User: The target is a bacterial DUF4157 domain-containing protein.
Target sequence: MLLSYFSFRLRFSSYAQDQFEILLPLACEWAEVKEKVALENGVPLSSAQAEDAKRVGVIHPERVKIFAVPQIPIPRHPILRSAAEETQLITPATDGLTLRYGIFIKSSFLNDRRLIVHELIHTSQYEKLGGFLPFLRKYLMECITIGYPEAPMEQEAIRLSMVICADSKS
Starting nanobody, numbered sequentially: QVQLQESGGGLVQPGGSLRLSCAASGSIIRIDGVGWYRQAPGKQRELVAAIAREGITLYADSVKGRFTISRDNAKNTVYLQMNSLKPEDTAVYYCTAYLLRLDVEYWGQGTQVTVSS

Modelled complex:
């Protein structure tokens, strides 16, 4: 069982790595379209959320929109859908998704401050890296080679959200 | 609206070949991806092959080297050439088309492929 799991995980990682140059431009296209959807349909950050955004390093909190959805969007492009399913990056259990300034949050988690701060940290990472292509190149490669949630960019979001939400106002 | 019509299914012996066609018609907006899925009785639907508008392809491991997806843009038709067919390839095969600007996925009604001696 354990050996079989290890072999299966390595095979998926190798497969996703082999397909990476195909997947990256498709992922960027999808992300840009979905960001636009969130920006057109979402709501701006509350004052408290904007303060949290500034604390985690978001330069432009006024550009952020949160779009409450019953389910986080899964790519419908057959190639991207296959990759997302095999890597487990977006599943029915996924509660939030950040696409630069567009943040999707499952409706039942809109009051989860730690989740929202976690997603705002990804907005800060997008800003620091300079947009969809450099962010997704680094983030997806970390997830493919190291794994989710062990990827360093994901661990940064986990650790900093815990620190920020441990203050007296959490 | 886009309609998809699959054709080319049938009964074939192990080791044989079939060519499936998926013709798109209707109000044709740019199609960004086409997928072939299959579903055998009692199993979950699975992606078999896909082709992006840019020509990039993806194959399931179980069919790699045996199946080839291709496209004729003039006819708005996508093909799945299936060689060296095995009994485990027996399934209903569905064509799908994805339109990025609408974020919509269209499905055909399916065509049966049966591989049996």
């Amino acid at each position: 069982m354990l050996l079989s799991y290890f072999s299966f995980r390595l095979r998926f990682s190798s497969y996703a790595q082999d397909q990476f140059e195909i997947l990256l431009p498709l992922a960027c296209e999808w992300a840009e379209v979905k960001e636009k959807v969130a920006l057109e349909n979402g709501v701006p950050l509350s004052s408290a959320q904007a303060e949290d955004a500034k604390r985690v390093g978001v330069i432009h909190p006024e550009r952020v929109k949160i779009f409450a959805v019953p389910q986080i969007p899964i790519p419908r492009h057959p190639i991207l859908r296959s990759a997302a399913e095999e890597t487990q990056l977006i599943t029915p259990a996924t509660d939030g998704l950040t696409l630069r300034y567009g943040i999707f949050i499952k409706s039942s988690f809109l009051n989860d401050r730690r989740l929202i701060v976690h997603e705002l940290i990804h907005t800060s990472q997008y800003e620091k890296l300079g947009g969809f292509l450099p962010f997704l190149r680094k983030y997806l490669m970390e997830c493919i080679t190291i794994g989710y949630p062990e990827a360093p960019m994901e661990q940064e979001a986990i650790r900093l959200s815990m620190v920020i939400c441990a203050d007296s106002k959490s | 609206q886009v309609q998809l019509q699959e054709s080319g299914g049938g009964l074939v012996q192990p080791g044989g070949s079939l060519r499936l066609s998926c013709a798109a018609s209707g109000s044709i907006i740019r199609i960004d991806g086409v997928g072939w899925y299959r579903q055998a009785p009692g199993k979950q639907r699975e992606l078999v092959a896909a082709i992006a508008r840019e020509g990039i392809t993806l194959y399931a491991d179980s069919v790699k080297g045996r199946f080839t997806i291709s496209r004729d843009n003039a006819k708005n038709t996508v093909y799945l050439q299936m060689n060296s067919l095995k009994p485990e390839d027996t399934a209903v095969y569905y064509c799908t088309a994805y339109l990025l600007r609408l974020d919509v996925e269209y499905w055909g009604q399916g065509t049966q492929v049966t591989v049996s001696s």

Model: Every structure and effect here comes from computational prediction rather than measurement.

User: What is the expected affinity change for the Val104Asp mutant?

Model: A predicted increase. Val104, in the binder's CDR3, has no stable contact, whereas aspartate forms a salt bridge with the target's Arg76. The binder's neighboring Asp103 also gains packing against the target's Lys34. Placing an acid beside this basic patch probably explains the gain. This mutant becomes the parent sequence.

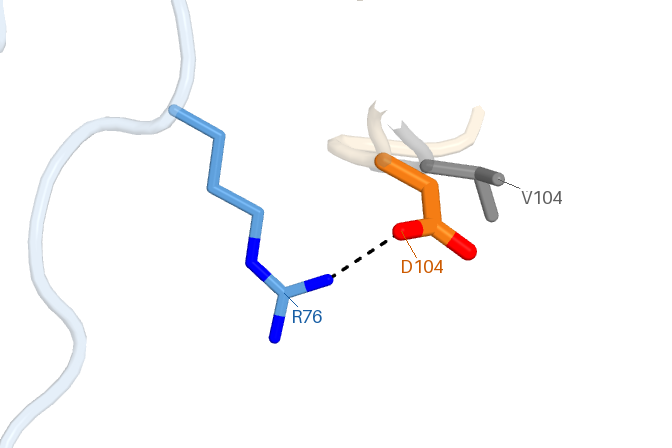
Val104Asp near the target's Arg76, with the old side chain gray, the new one orange and target residues blue. In every panel, a dashed line is a polar contact in that particular model; only those that persist from model to model count as bonds in the text.

User: Claim: the Gly33Asp mutant and the parent sequence bind about equally. True or false?

Model: False; it is predicted to bind far worse. Gly33, in CDR1, only grazes the target's His77 and Pro78, and with aspartate the complex cannot be modelled reliably. In this sequence context, a charged side chain may be hard to accommodate there. The parent sequence stays.

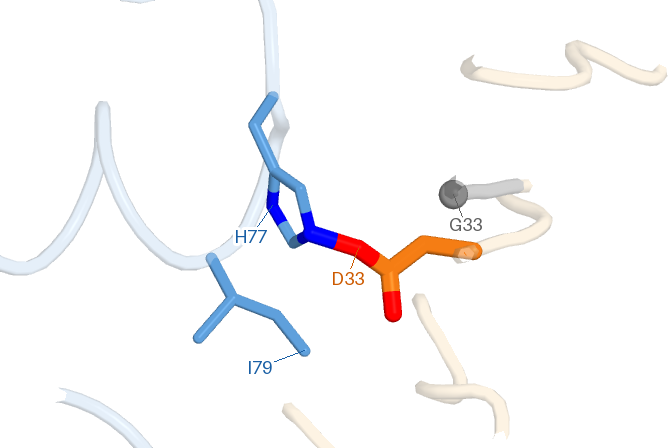
Gly33Asp with the target's His77 and Ile79.

User: Does Leu58Phe strengthen the binder's hold on the target?

Model: No, predicted binding gets weaker. Leu58, in CDR2, rests against the target's Tyr15 and Ile79. Phenylalanine keeps both and reaches Ser82, so the contacts don't explain the loss, though a rigid ring may fit less comfortably. Leucine is kept.

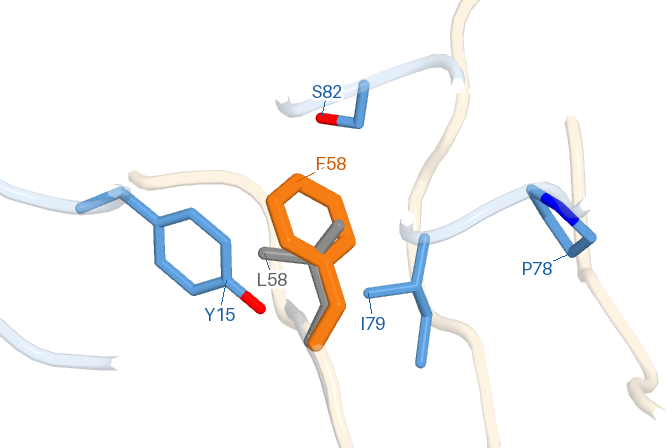
Leu58Phe with the target's Tyr15, Pro78, Ile79 and Ser82.

User: Is binding enhanced by Glu105Asp?

Model: No, it is essentially unaltered in the prediction. Glu105, in CDR3, lies against the target's Arg76 and forms a salt bridge with its Arg81. The shorter aspartate still lies against Arg76 and pairs with that arginine instead, apparently an even trade. The parent sequence is unchanged.

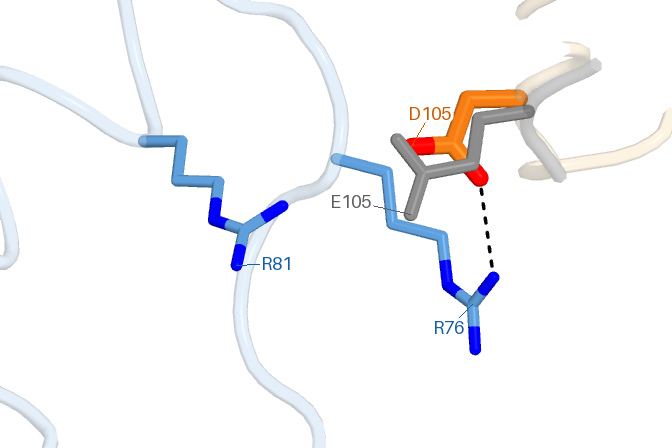
Glu105Asp with the target's Arg76 and Arg81.

User: What happens to binding if we go with Ile31Leu + Gly33Asp + Glu54Gln + Leu100Pro?

Model: It is predicted to improve. In CDR1, residue 31 has no stable contact either way, while Asp33 packs against and hydrogen-bonds to the target's His77, which loses its bond to the backbone of the binder's Asp32. In CDR2, Gln54 removes a negative charge near the target's Glu29 and brushes its Ile22 and Leu26. In CDR3, Pro100 touches the target's Glu29 and Val33 more lightly than leucine does.

The binder's Arg53 also gains a salt bridge with that Glu29, and its Asp103 settles against the target's Trp30 and Pro75. No single mutation can take the credit, but Asp33, so damaging alone, evidently depends on its context. All four enter the parent sequence.

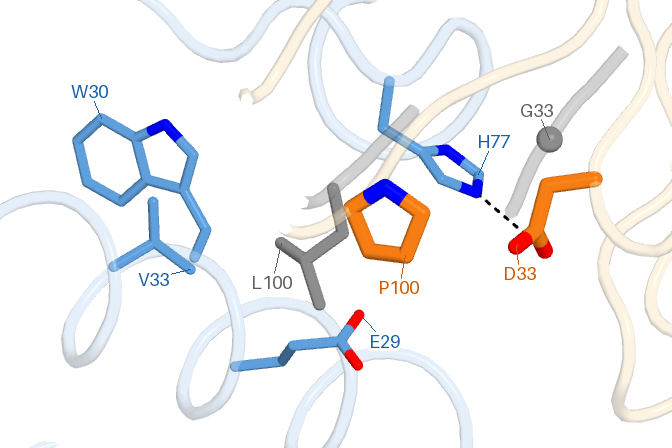
Leu100Pro and Gly33Asp with the target's Glu29, Trp30, Val33 and His77.

User: Would the binder bind better or worse after Asp103Glu?

Model: Far worse, by the prediction. Asp103, in CDR3, nestles among the target's Trp30, Lys34, Pro75 and Arg76, with a salt bridge to Lys34 and hydrogen bonds to Trp30 and the Arg76 backbone. Glutamate keeps the salt bridge and packs against Val33 and Lys34, but loses those hydrogen bonds. Elsewhere, the binder's Leu47 leaves the target's Pro78, and its Thr57 loses a backbone hydrogen bond to the target's Tyr15. The extra methylene seems to push the acid out of position, so aspartate stays.

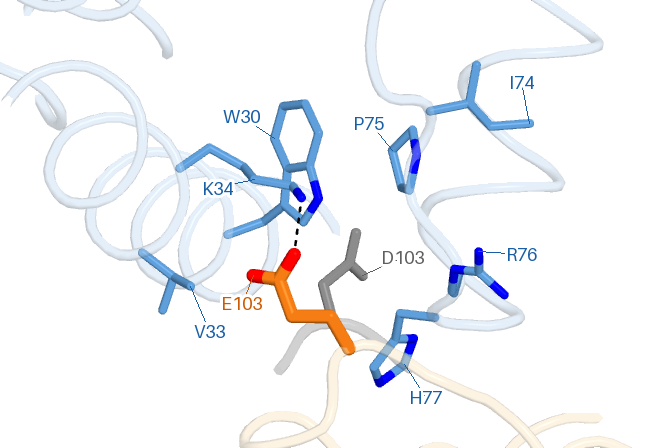
Asp103Glu with nearby target residues, including Trp30, Lys34, Pro75 and Arg76.

User: What affinity change is expected for Ala50Trp?

Model: A large predicted decrease. Ala50, in CDR2, sits against the target's Pro78 and Ile79, and tryptophan yields no dependable binding arrangement. There is probably too little room for its ring. Alanine is retained.

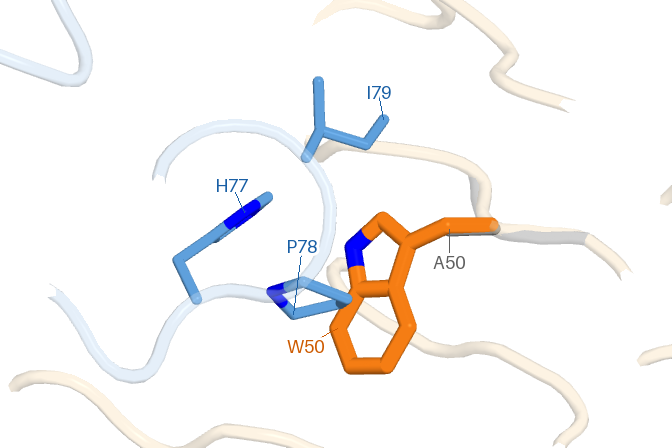
Ala50Trp laid onto the parent sequence's pose, with the target's His77, Pro78 and Ile79.

User: True or false: Ile51Asp + Leu58Arg + Tyr98Ala + Arg101Ser binds about as well as the parent sequence.

Model: False; computed binding is much weaker, with no trustworthy pose. In the parent sequence's CDR2, Ile51 skims the target's Ile79, and Leu58 packs against its Tyr15 and Ile79. In CDR3, Tyr98 lies against the target's Arg76 and His77, and Arg101 grazes its Val33. Charging two hydrophobic positions and removing an aromatic contact could each hurt, but this mutant cannot separate the effects. None is kept.

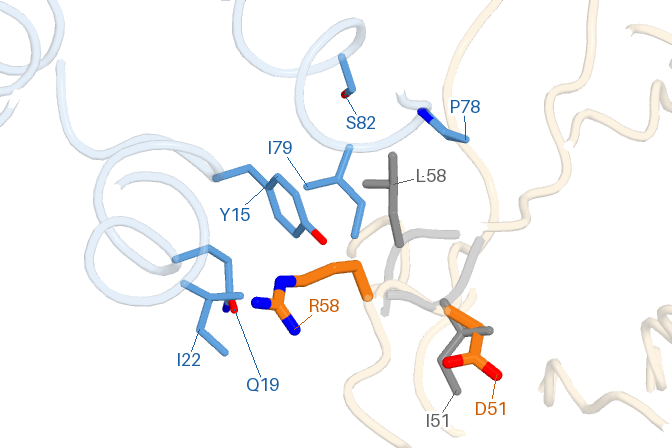
Leu58Arg and Ile51Asp with nearby target residues, including Tyr15, Ile22 and Ile79.

User: Does Asp103Tyr strengthen binding?

Model: No, predicted binding gets far weaker, and the binder cannot be placed with confidence. Tyrosine lacks the charge that pairs this CDR3 position with the target's Lys34, and is probably too large for the niche beside its Trp30 and Arg76. Together with the glutamate result, this suggests that both charge and short reach matter. Asp103 stays.

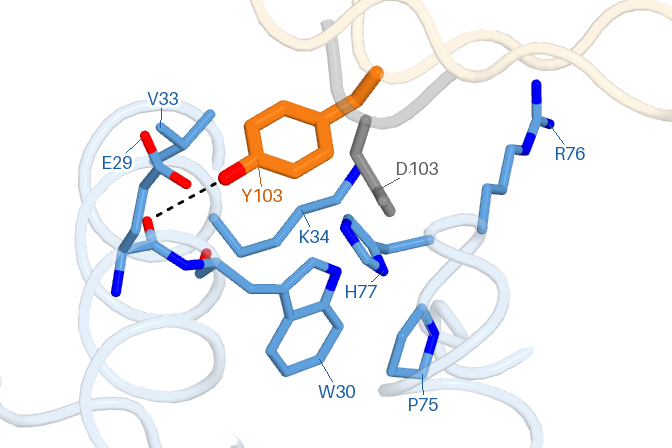
Asp103Tyr with nearby target residues, including Trp30, Lys34 and Arg76.

User: Is binding enhanced by Asp33Asn + Ala52Trp + Arg53His + Arg101Val?

Model: No, it is greatly diminished in the prediction, and no reliable complex emerges. The mutations alter Asp33 in CDR1, which bonds to the target's His77, and Arg101 in CDR3, which grazes its Val33. In CDR2, they remove Arg53, the partner of the target's Glu29, and put bulk where Ala52 lightly touches the target's Leu26, His77 and Ile79. Crowding and a lost salt bridge are plausible causes, though neither is isolated. The parent sequence stands.

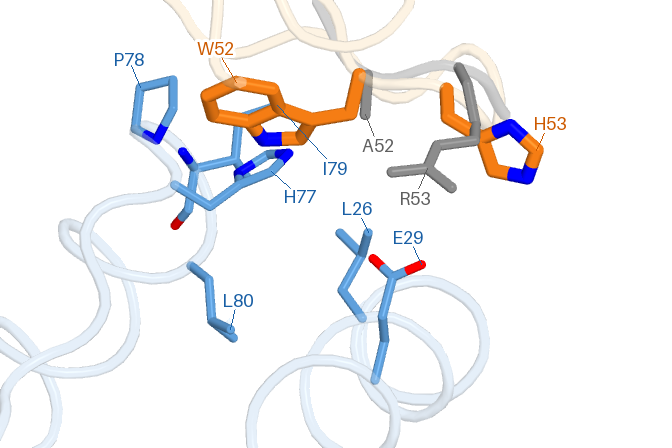
Ala52Trp and Arg53His laid onto the parent sequence's pose, with target residues including Leu26, Glu29, His77 and Ile79.

User: What happens to binding with Arg30Ser + Leu102Phe?

Model: Predicted binding improves. Residue 30, in CDR1, has no lasting target contact before or after. In CDR3, Leu102 has none either, and phenylalanine merely brushes the target's Lys34. These contacts explain little, and the gain cannot be assigned to either mutation. Both join the parent sequence.

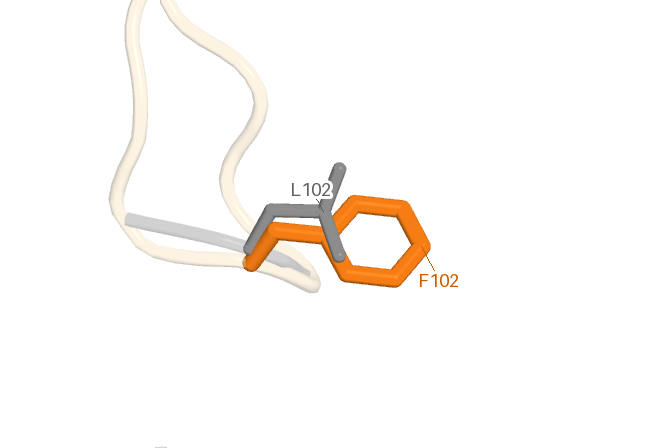
Leu102Phe, with no target residue close enough to be drawn.

User: Would binding be better or worse after Glu105Leu?

Model: Better, according to the prediction. In the current parent sequence, this CDR3 glutamate no longer forms a salt bridge and only skims the target's Arg76 and Pro78. Leucine packs against Arg76, plausibly along the nonpolar part of its side chain, which may be worth more than an unpaired charge. Leu105 is carried forward.

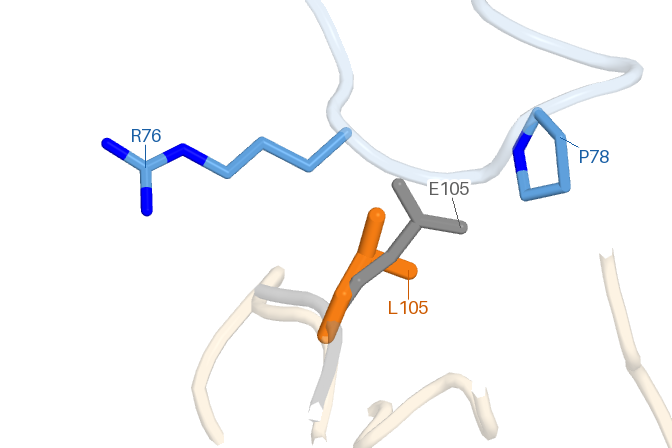
Glu105Leu with the target's Arg76 and Pro78.

User: What is the expected affinity change for Leu58Met?

Model: None to speak of in the prediction. Here the CDR2 leucine packs against the target's Ile79, and methionine adds its Tyr15 and Ser82. As with phenylalanine, wider contact brings no benefit, although the flexible chain seems better tolerated than the ring. Leucine remains.

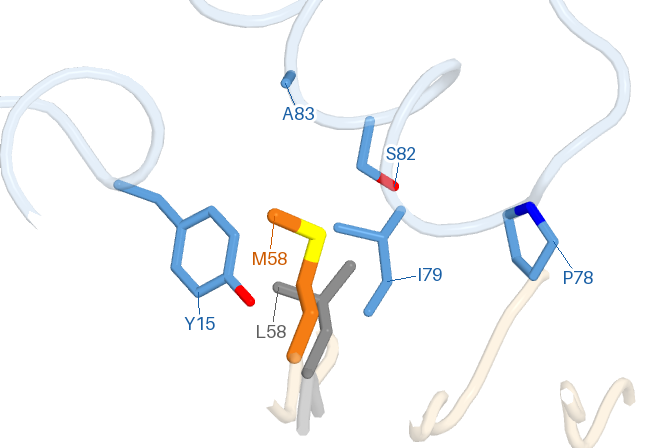
Leu58Met with the target's Tyr15, Pro78, Ile79, Ser82 and Ala83.

User: Claim: the Ile51Asp mutant and the parent sequence bind about equally. True or false?

Model: False; it is predicted to bind much worse. Neither residue at this CDR2 position makes a stable target contact, so the interface offers no explanation. Isoleucine here usually points into a nanobody's core, where a charge could unsettle the loop. This mutation may also have contributed to the loss in the earlier combination containing it. Isoleucine stays.

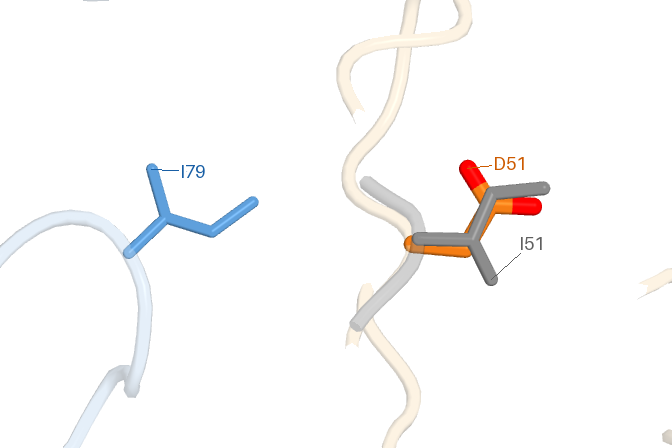
Ile51Asp with the target's Ile79.

User: Does Tyr98Trp strengthen the hold on the target?

Model: No, modelled binding gets weaker. Tyr98, in CDR3, packs against the target's Arg76 and His77. Tryptophan keeps His77 but trades Arg76 for Glu29, suggesting that the larger ring shifts away from a useful contact. Tyrosine is kept.

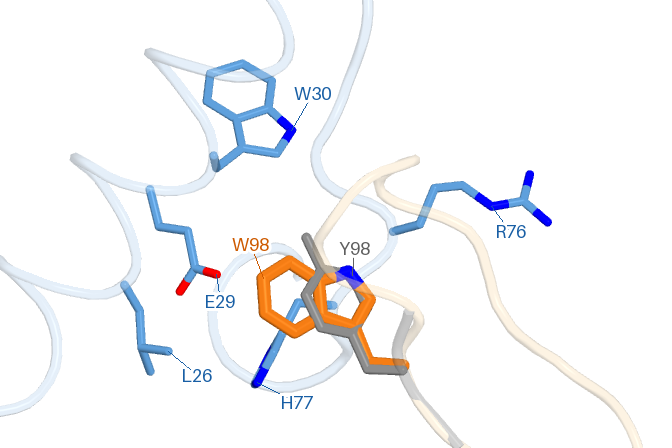
Tyr98Trp with the target's Leu26, Glu29, Trp30, Arg76 and His77.

User: Which design comes out best, and what does this target want from a binder?

Model: The best carries Arg30Ser + Ile31Leu + Gly33Asp + Glu54Gln + Leu100Pro + Leu102Phe + Val104Asp + Glu105Leu. It is predicted to bind far better than the starting nanobody, with a confidently modelled interface.
Final sequence: QVQLQESGGGLVQPGGSLRLSCAASGSIISLDDVGWYRQAPGKQRELVAAIARQGITLYADSVKGRFTISRDNAKNTVYLQMNSLKPEDTAVYYCTAYLPRFDDLYWGQGTQVTVSS

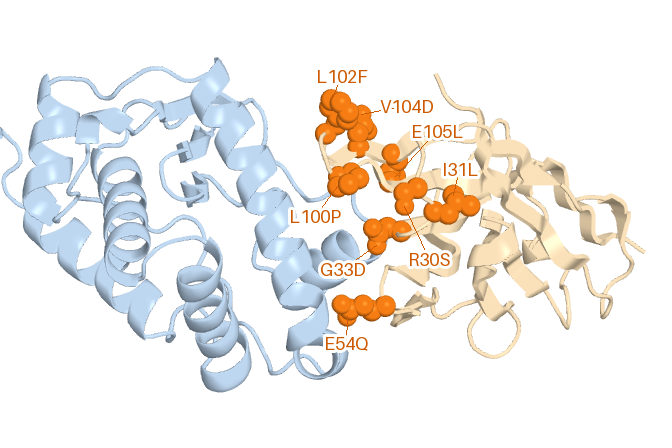
The whole final complex, with the target pale blue, the binder pale orange and side chains that differ from the start as orange spheres.

The predictions favor a CDR3 built around the target's Arg76. A short acid at binder position 103 links that residue's backbone with the target's Trp30 and Lys34, Asp104 pairs with its charge, and Tyr98 and Leu105 pack against it. The binder's Asp33 bonds to the target's His77, though it is favored only alongside its companion mutations. The target's Glu29 pairs with the binder's Arg53, with Pro100 packed beside it and neutral Gln54 replacing a like charge.

The target's Pro78, Ile79, Ile22 and Leu23 form a hydrophobic surface, met by the binder's framework Leu47 and by Ala50, Ile56 and Leu58. There the predictions favor keeping binder position 50 small and 58 aliphatic. They disfavor large rings at 50 and 58, tryptophan at 98, a longer or aromatic side chain at 103, and an acid in place of Ile51.